# Antibody Fv variants against a ThiS family protein

A lone tryptophan sits in a loop near the N-terminus of the target, a ThiS family protein from Alphaproteobacteria. It borders a binding site of short strands and loops that extends to the C-terminal tail. All complexes described here are models, and every binding outcome is a prediction drawn from them rather than a measurement.

Target sequence: MVEVHLWSGLRSLAGGCEVVSVEARDTGEMLRALVRAHPELQAPIDAGVSVAIDGRVIASGLTEPIPEGAEVYLMQRLRGG

Starting Fv: VH: QVQLKESGPGLVAPSQSLSITCTVSGFSLTTRLVNWVRQPPGKGLEWLGMIRGSGSASYNSALKSRLSISKDNSKSQVFLKMNSLHTDDTARYYCARNAHLALDYWGQGTTLTVSS VL: DIQMTQSPASLSASVGETVTITCRASGNIKNILAWYQQKQGKSPQLLVYYANDLEDGVPSRFSGSGSGTQYSLKINSLQPEDFGSYYCQHGYTMPYTFGGGTKLEIK

Co-folded model of the target and the binder:
């Protein structure tokens, strides 16, 4: 299980949840699992999000491994990079 | 309710070692990162490092040779150890929880004075 | 390492005024910037994260803005309880680093 922390703008799209627990081994699996749990998250995820794992911002991509027990954050898409 | 509380020796002589304990409640150390930050008297904030749920740590490179961060998940405690103390290490030491690549909850801090 | 340069170092203002504190990063920090308030003798308290997201419980007279290397904290309609020191911090890369602080004094 991975605990995914949402920024304030996403909470209403996730039933008011600040944190969503999903089964995922990488960032792609995580994003798909989030949408399966809360379908309204599809639109902001399609618009682009950035991910941080264990205090470190992750480069773009859907294949970054997520270690068990990792602290994961969704952020608005980082611009200019 | 999230709480963090630091406890340390208060006064230590130069060249000795520091050990500060951060006791947390309201969250699990197995899933949340904890950071250490210090503030010399009348000065700004300096990030020292963090420890992850996995137990791995990252350090400010300027201090890495003298720092060690560890934890005991079952006791809800995080430990900061610093060797070879200088008077410049005099500061208030804080532990703080990571959130959104920022520090959302801070302990009250504990003062370390390094003097002969 | 990314350095944060904060200005002004000190600022005096009257209750009811609007003030702006700025932070410049030595490299692009991609909006991964936080603001803290620290009252005398107390621990810092988080005000803003991700450059413009207000932490729960923080009054709406506080707002953050900026992008790239330039960021600002704005305090509208300054209140007596707003006096203290303010710090920015980036979390884009390690080490996390803080600005030098701004001491806000209320006239």
């Amino acid at each position: 299980m991975v605990e995914v922390h949402l920024w304030s703008g996403l909470r209403s799209l996730a039933g008011g949840c600040e944190v969503v627990s999903v089964e995922a081994r990488d960032t792609g699996e995580m994003l798909r699992a989030l949408v399966r749990a809360h379908p309204e998250l599809q639109a902001p995820i399609d618009a682009g999000v950035s991910v941080a794992i264990d205090g470190r911002v992750i480069a773009s991509g859907l294949t970054e491994p997520i270690p068990e027990g990792a602290e994961v954050y969704l952020m608005q898409r980082l611009r200019g990079g | 309710q999230v709480q963090l509380k630091e406890s340390g020796p208060g006064l230590v002589a130069p060249s000795q070692s520091l050990s500060i304990t951060c006791t947390v409640s309201g969250f699990s150390l197995t899933t949340r990162l904890v950071n250490w930050v210090r503030q010399p008297p009348g000065k700004g904030l300096e990030w020292l490092g963090m420890i992850r749920g996995s137990g791995s740590a990252s350090y400010n490179s300027a201090l890495k040779s003298r720092l060690s961060i560890s934890k005991d998940n079952s006791k809800s405690q995080v430990f900061l150890k610093m060797n070879s103390l200088h008077t410049d290490d005099t500061a208030r030491y804080y532990c703080a929880r990571n959130a959104h690549l920022a520090l959302d909850y801070w302990g009250q801090g504990t003062t370390l004075t390094v003097s002969s | 390492d990314i350095q944060m340069t904060q200005s002004p170092a000190s600022l005096s203002a009257s209750v009811g005024e609007t003030v702006t504190i700025t932070c410049r990063a030595s490299g692009n920090i991609k909006n991964i910037l936080a603001w803290y308030q620290q009252k005398q003798g107390k621990s810092p308290q988080l005000l803003v994260y991700y450059a413009n997201d207000l932490e729960d419980g923080v009054p709406s007279r506080f707002s953050g803005s900026g992008s790239g290397t330039q960021y600002s904290l704005k305090i509208n309609s300054l209140q007596p309880e707003d006096f203290g020191s303010y710090y920015c911090q980036h979390g884009y890369t390690m080490p996390y680093t803080f600005g030098g602080g701004t001491k806000l004094e209320i006239k």

Binder residues carry a VH or VL label, and unlabelled residues belong to the target. Numbering is sequential along each chain. Each variant is made from, and compared with, the working design, meaning the best so far.

## VH Arg32Leu + VL Tyr96Ser

VH Arg32, in CDR-H1, forms a salt bridge with Glu71 and a hydrogen bond to Tyr73. VL Tyr96, in CDR-L3, hydrogen-bonds to the Gly55 backbone. Computed binding goes down sharply, and the variant has no reliable pose. Leucine can make neither of the arginine's polar bonds, a plausible cause, although the two mutations are not separated.

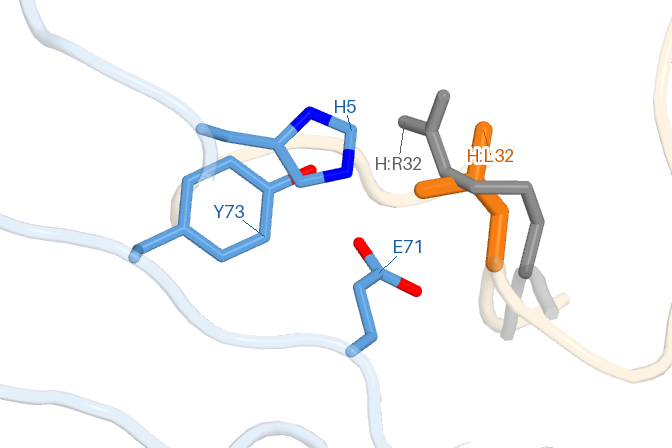
VH Arg32Leu is overlaid on the earlier pose near Glu71 and Tyr73, with the old side chain gray, the new one orange and target residues blue. Throughout, dashed lines are the polar contacts of just the one model drawn; only those that persist from model to model count as bonds in the text.

## VH Arg32Lys + VH Leu33Tyr

Beside the VH Arg32 salt bridge, VH Leu33 lies against Asp54 and Glu71, bonding to the latter through its backbone. The modelled interface deteriorates severely, and the Fv cannot be placed with confidence. Lysine keeps the charge but lacks arginine's planar array of hydrogen-bond donors, while tyrosine may crowd its neighbours.

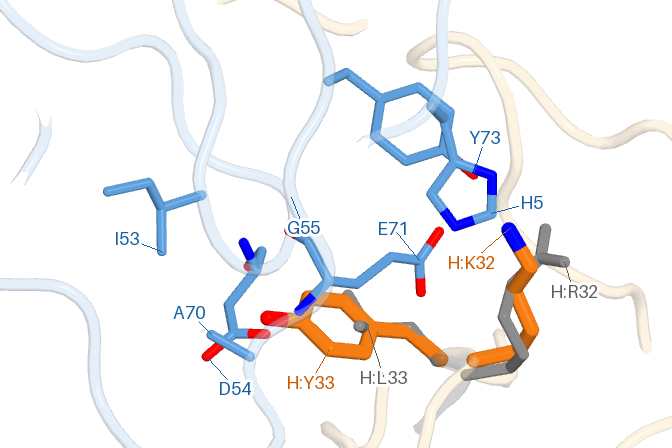
VH Arg32Lys + VH Leu33Tyr is overlaid on the earlier pose near Asp54, Glu71 and Tyr73.

## VH Thr31Phe + VH Arg32Asn + VL Asp56Ser

VH Thr31 grazes Glu3, Gly69 and Glu71, VH Arg32 pairs with Glu71, and VL Asp56, in CDR-L2, pairs with Arg11. The variant is predicted to bind far worse, with no dependable pose. The short, neutral asparagine is a likely contributor, since all three substitutions of VH Arg32 accompany large losses.

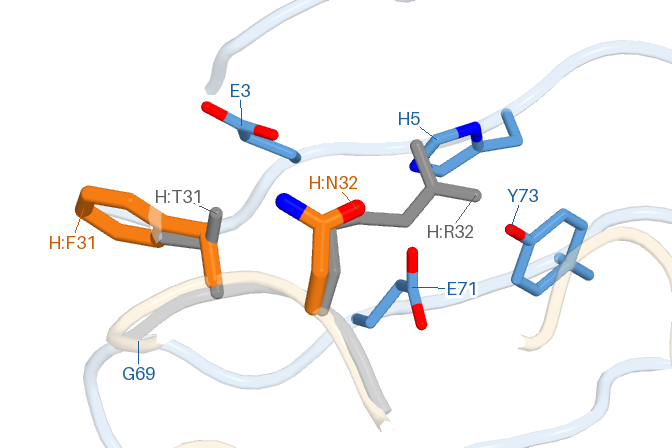
VH Thr31Phe + VH Arg32Asn is shown with Glu3, Gly69, Glu71 and Tyr73.

## VH Leu101Val + VL Tyr49His + VL Tyr50Trp

VH Leu101, in CDR-H3, rests on Ala52 and Gly55. Framework residue VL Tyr49 brushes Ser8 and Arg11, and VL Tyr50 lies against Trp7 and Met75. Computed binding goes down steeply, leaving the pose uncertain. Valine may fall short of the surface that leucine covers, or tryptophan may be too bulky. The starting design remains the working design.

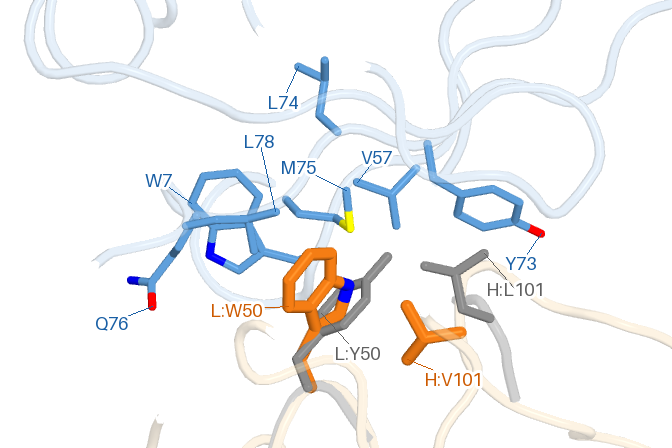
VH Leu101Val + VL Tyr50Trp is overlaid on the earlier pose near Trp7, Val57 and Met75.

## VH Ser58Asp + VH His100Phe + VL Tyr50Glu

VH Ser58, in CDR-H2, has no lasting contact. VH His100, in CDR-H3, touches Tyr73, and VL Tyr50 touches Trp7 and Met75. The modelled interface improves, and this variant becomes the working design.

VH Asp58 forms a salt bridge with Arg56, and VH Phe100 spreads across His5, Leu6, Trp7, Tyr73 and Met75. VL Glu50 stays against Met75 and hydrogen-bonds to the Gln76 backbone. VL Asn52 also bonds to Gln76, and VL Ile32 meets Val57. A nonpolar ring probably suits the largely hydrophobic patch beside Trp7, but any of the mutations may contribute.

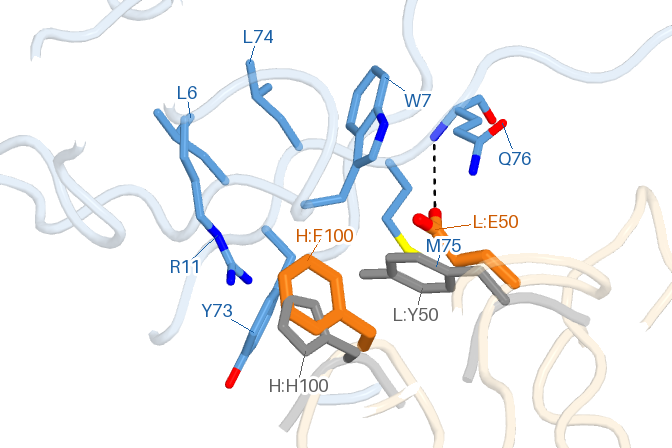
VH His100Phe + VL Tyr50Glu is shown with Trp7, Tyr73, Met75 and Gln76.

## VH Asn98Phe + VL Asn31Met + VL Glu50Tyr

VH Asn98, in CDR-H3, lightly touches Glu71 and Tyr73. VL Asn31 has no stable contact, and VL Glu50 engages Met75 and Gln76. Predicted binding is much worse, and no convincing pose emerges. A large nonpolar ring may fit poorly beside charged Glu71, and the restored tyrosine may add to the loss.

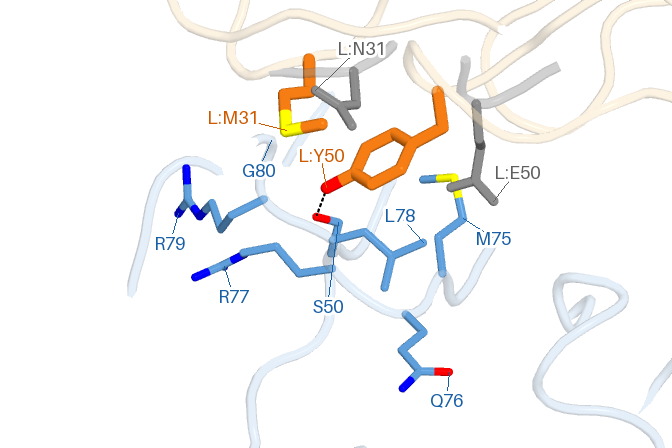
VL Asn31Met + VL Glu50Tyr is shown with Met75, Gln76 and Leu78.

## VH Phe100Asp + VL Glu50Met + VL Tyr92Gln

VH Phe100 covers the Trp7 patch, VL Glu50 bonds to the Gln76 backbone, and VL Tyr92, in CDR-L3, rests on Val57. The modelled interface deteriorates greatly, with no trustworthy placement. Burying aspartate against hydrophobic residues is probably costly, and methionine cannot reproduce a carboxylate's hydrogen bonds.

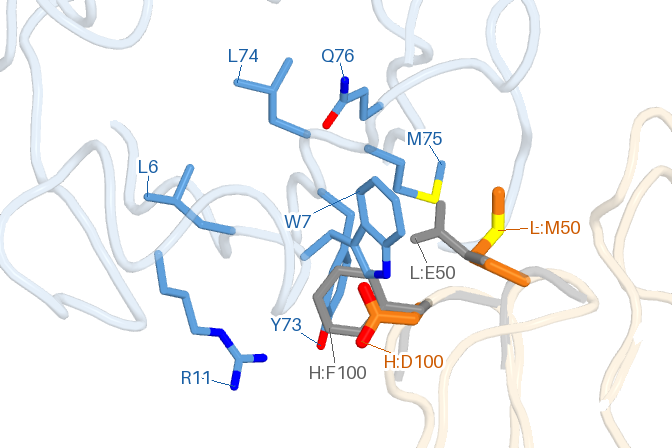
VH Phe100Asp + VL Glu50Met is shown with Trp7, Tyr73, Met75 and Gln76.

## VL Lys30Tyr + VL Tyr96Gly

VL Lys30, in CDR-L1, lies against Leu78, and VL Tyr96 bonds to the Gly55 backbone. Computed binding goes up, and both mutations are carried forward.

VL Tyr30 contacts Leu78 and Arg79, whereas VL Gly96 has no persistent contact. VH Asn98 gains a hydrogen bond to Glu71, and VH Met50 leaves Gly55. Removing a positive charge near Arg79 may help. The VL Tyr96 hydrogen bond appears dispensable, which points toward VH Arg32Leu as the problem in the first variant.

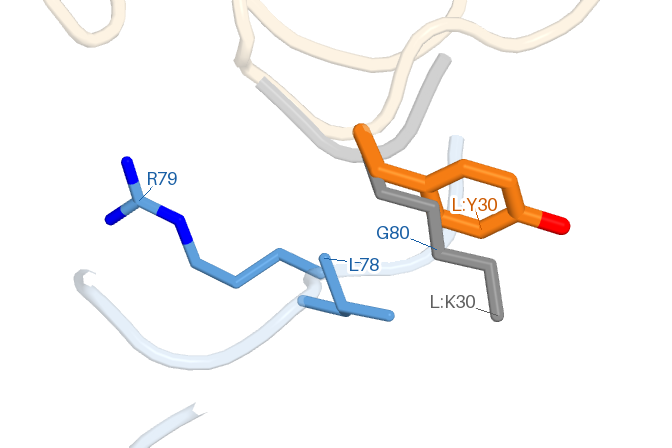
VL Lys30Tyr is shown with Leu78, Arg79 and Gly80.

## VH Asn98Leu + VH Ala99Ile

VH Asn98 now hydrogen-bonds to Glu71 and has a backbone hydrogen bond with Tyr73, which VH Ala99 only skims. This variant is predicted to bind far worse and lacks a well-defined pose. Leucine has no side-chain donor for Glu71, and the added bulk of isoleucine may disturb CDR-H3.

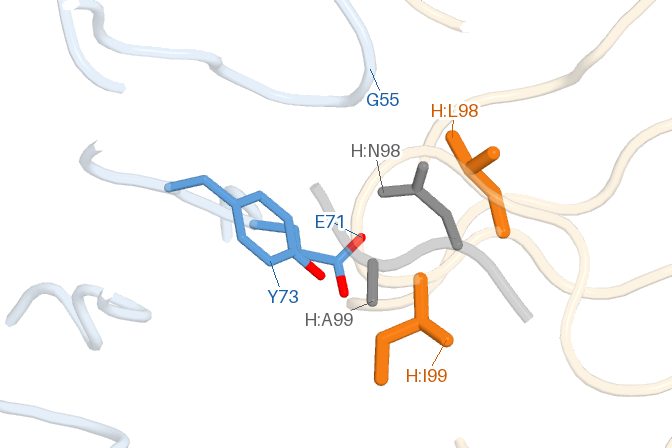
VH Asn98Leu + VH Ala99Ile is shown with Gly55, Glu71 and Tyr73.

## VH Leu101Pro + VL Tyr30Gln + VL Asp56Asn

VH Leu101 contacts Ala52, Gly55 and Met75. VL Tyr30 lies along Leu78 and Arg79, and VL Asp56 pairs with Arg11. Computed binding goes down by a wide margin.

The pose shifts: VH Pro101 touches Trp7, VL Gln30 touches Gly81, and VL Asn56 has no consistent partner. VH Arg32 loses its packing against Glu71 and its bond to Tyr73. New contacts, including a salt bridge from VH Arg52 to Asp54, do not compensate. Proline may reshape CDR-H3 while withdrawing leucine's hydrophobic surface.

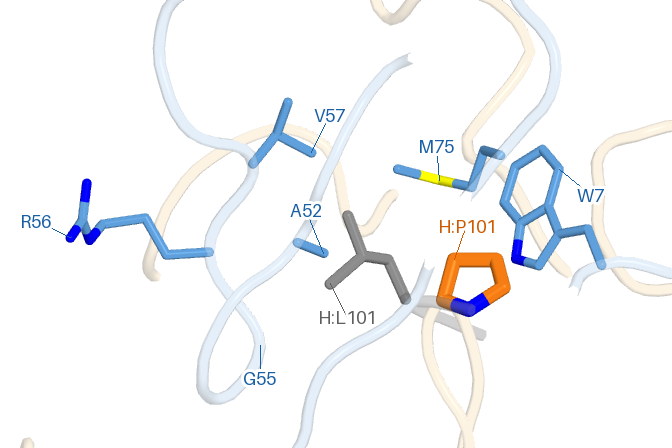
VH Leu101Pro is shown with Trp7, Ala52, Gly55 and Met75.

## VH Asp58Tyr + VH Phe100Leu

In the current working design, VH Asp58 has no stable contact, while VH Phe100 covers His5, Leu6, Trp7 and Tyr73. The modelled interface deteriorates drastically, and the pose is unresolved. The patch may need a flat aromatic ring as well as hydrophobicity, although the tyrosine could also interfere.

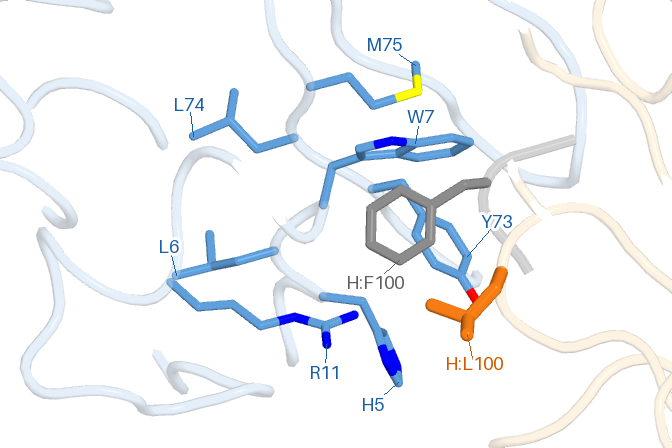
VH Phe100Leu is shown with His5, Leu6, Trp7 and Tyr73.

## VH Val34Ile + VL Asp53Ser + VL Gly96Trp

Neither VH Val34 nor VL Gly96 contacts the target steadily. VL Asp53, in CDR-L2, hydrogen-bonds to Ser8. The variant is predicted to bind better and becomes the working design.

VL Ser53 bonds to Gln76 instead, joining VL Glu50 and VL Asn52. VH Ile34 still has no regular contact, and VL Trp96 only grazes Gly55. Serine may suit the polar cluster around Gln76, but the contacts do not explain any benefit from the other two mutations.

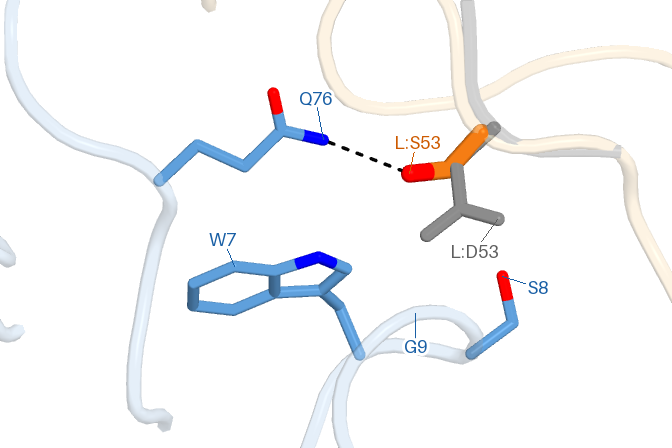
VL Asp53Ser is shown with Trp7, Ser8 and Gln76.

## VL Tyr30Glu + VL Glu50Tyr + VL Ser53Asn

VL Tyr30 lies along Leu78, Arg79 and Gly80, while VL Glu50 and VL Ser53 both bond to Gln76. Computed binding goes down.

VL Glu30 disengages from the tail, and VL Asn53 merely brushes Trp7 and Ser8. VL Tyr50 keeps the Met75 and Gln76 contacts and adds a bond to Ser50. Elsewhere, the links from VH Asp58 to Arg56, VH Leu101 to Met75 and VL Tyr49 to Arg11 disappear. These scattered losses probably outweigh the new bond.

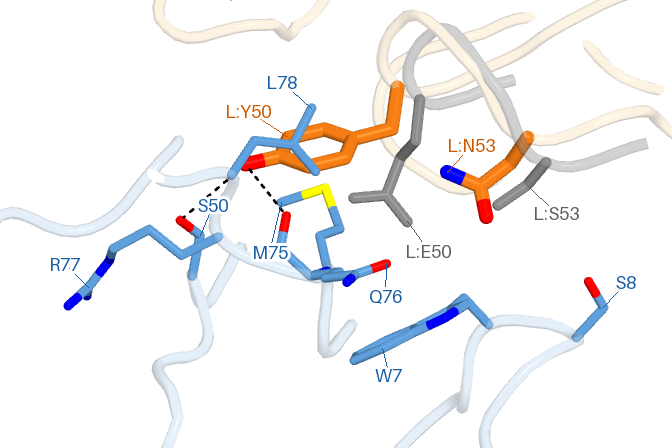
VL Glu50Tyr + VL Ser53Asn is shown with Trp7, Ser8, Ser50, Met75 and Gln76.

## VL Tyr30Pro + VL Asp56Asn

VL Tyr30 contacts the tail, and VL Asp56 pairs with Arg11 while sitting near the like-charged Glu18. Computed binding is essentially unchanged, so the working design stays.

VL Pro30 still touches Leu78 and Arg79, suggesting that an aromatic ring is unnecessary there. VL Asn56 hydrogen-bonds to Glu18, and relief of repulsion may offset the lost salt bridge. Its tolerance here casts further suspicion on VH Leu101Pro in the earlier variant that shared it.

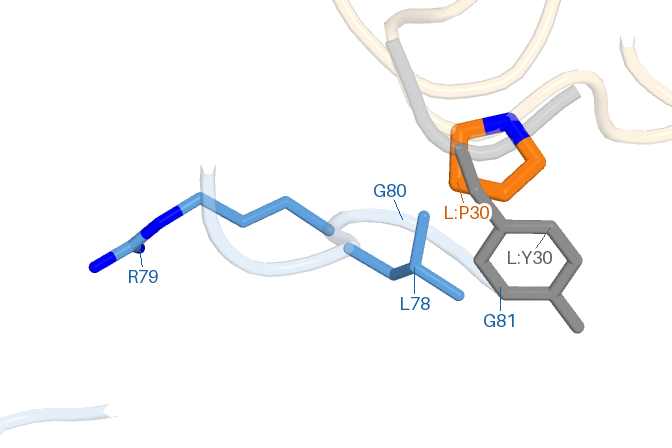
VL Tyr30Pro is shown with Leu78, Arg79, Gly80 and Gly81.

## VH Asn98Leu + VH Phe100His

VH Asn98 bonds to Glu71 and Tyr73, and VH Phe100 spans the patch from His5 to Met75. The modelled interface deteriorates sharply.

VH Leu98 only skims Gly55 and Glu71, and VH His100 engages just Tyr73, by packing and a backbone hydrogen bond. VL Tyr49 loses its bond to Arg11, and VL Glu50 its packing on Gln76. Weakening polar and hydrophobic contacts together likely accounts for the large drop.

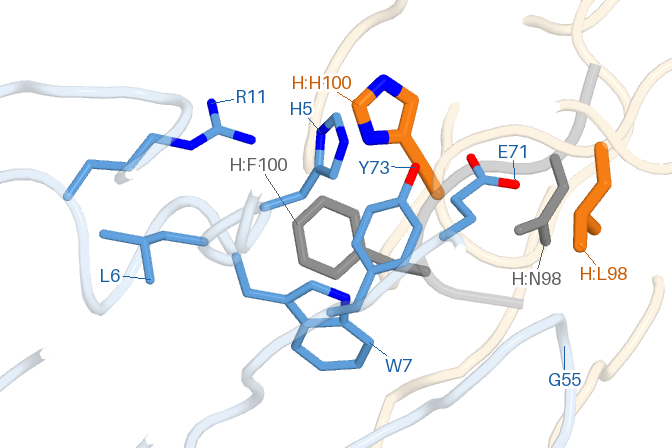
VH Asn98Leu + VH Phe100His is shown with Trp7, Gly55, Glu71 and Tyr73.

## VH Phe100His + VL Glu50Tyr + VL Ser53Asp

These mutations restore starting residues where VH Phe100 covers the Trp7 patch and VL Glu50 and VL Ser53 bond to Gln76. The variant is predicted to bind worse.

VH His100 touches only Tyr73, VL Tyr50 returns to Trp7 and Met75, and VL Asp53 returns to Ser8. VL Asn52 also releases Gln76, and Met75 exchanges VH Leu101 for VL Ile32. Reduced hydrophobic coverage and the lost Gln76 bonds probably share responsibility.

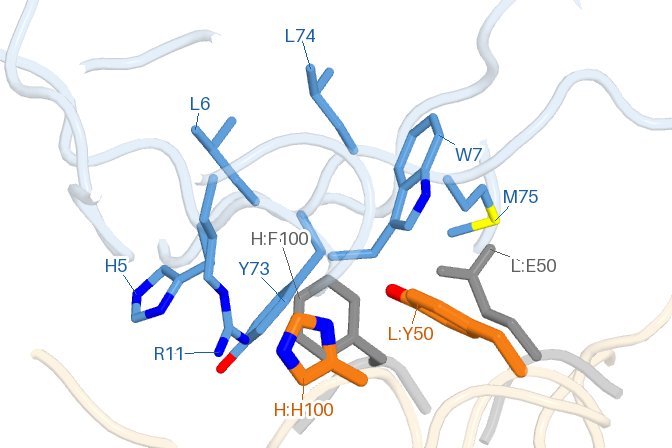
VH Phe100His + VL Glu50Tyr is shown with Trp7, Tyr73 and Met75.

## Final design

The best design is the one obtained with VH Val34Ile + VL Asp53Ser + VL Gly96Trp. It has a confidently modelled interface and is predicted to bind far better than the start. In total it carries VH Val34Ile + VH Ser58Asp + VH His100Phe + VL Lys30Tyr + VL Tyr50Glu + VL Asp53Ser + VL Tyr96Trp.

Final Fv: VH: QVQLKESGPGLVAPSQSLSITCTVSGFSLTTRLINWVRQPPGKGLEWLGMIRGSGSADYNSALKSRLSISKDNSKSQVFLKMNSLHTDDTARYYCARNAFLALDYWGQGTTLTVSS VL: DIQMTQSPASLSASVGETVTITCRASGNIYNILAWYQQKQGKSPQLLVYEANSLEDGVPSRFSGSGSGTQYSLKINSLQPEDFGSYYCQHGYTMPWTFGGGTKLEIK

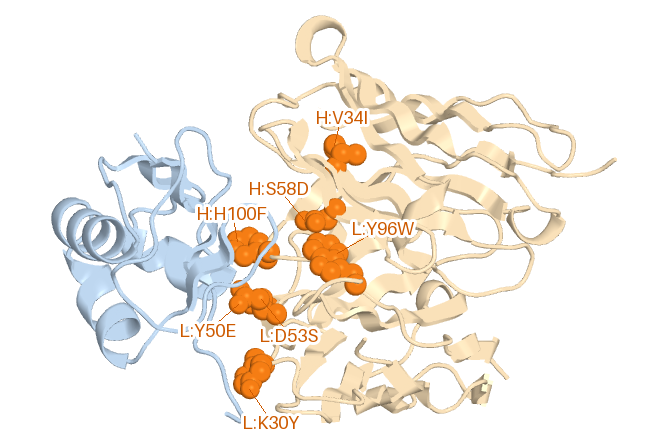
The final complex is shown with the target pale blue, the binder pale orange and side chains that differ from the start as orange spheres.

## What the target favors

Because mutations were tested in groups, preferences at single positions are inferences. The predictions favor a hydrophobic centre, with phenylalanine at VH 100 against Trp7, Tyr73 and Met75, and leucine at VH 101 over Ala52, Gly55 and Met75. Beside it, Glu71 and Tyr73 favor the polar bonds of VH Arg32 and VH Asn98, with VH Leu33 alongside. Gln76 favors compact hydrogen-bonding partners: VL Glu50, VL Asn52 and VL Ser53.

The edges appear more tolerant. Tyrosine or proline at VL 30 can cover Leu78 and Arg79, VL 56 accepts aspartate or asparagine, and VL 96 need not bond to Gly55. VH Asp58 complements Arg56, though not in every model.

The predictions argue against replacing VH Arg32, even with lysine, and against nonpolar residues at VH 98. They also disfavor aspartate, histidine or leucine at VH 100, valine or proline at VH 101, and bulky aromatics at VL 50.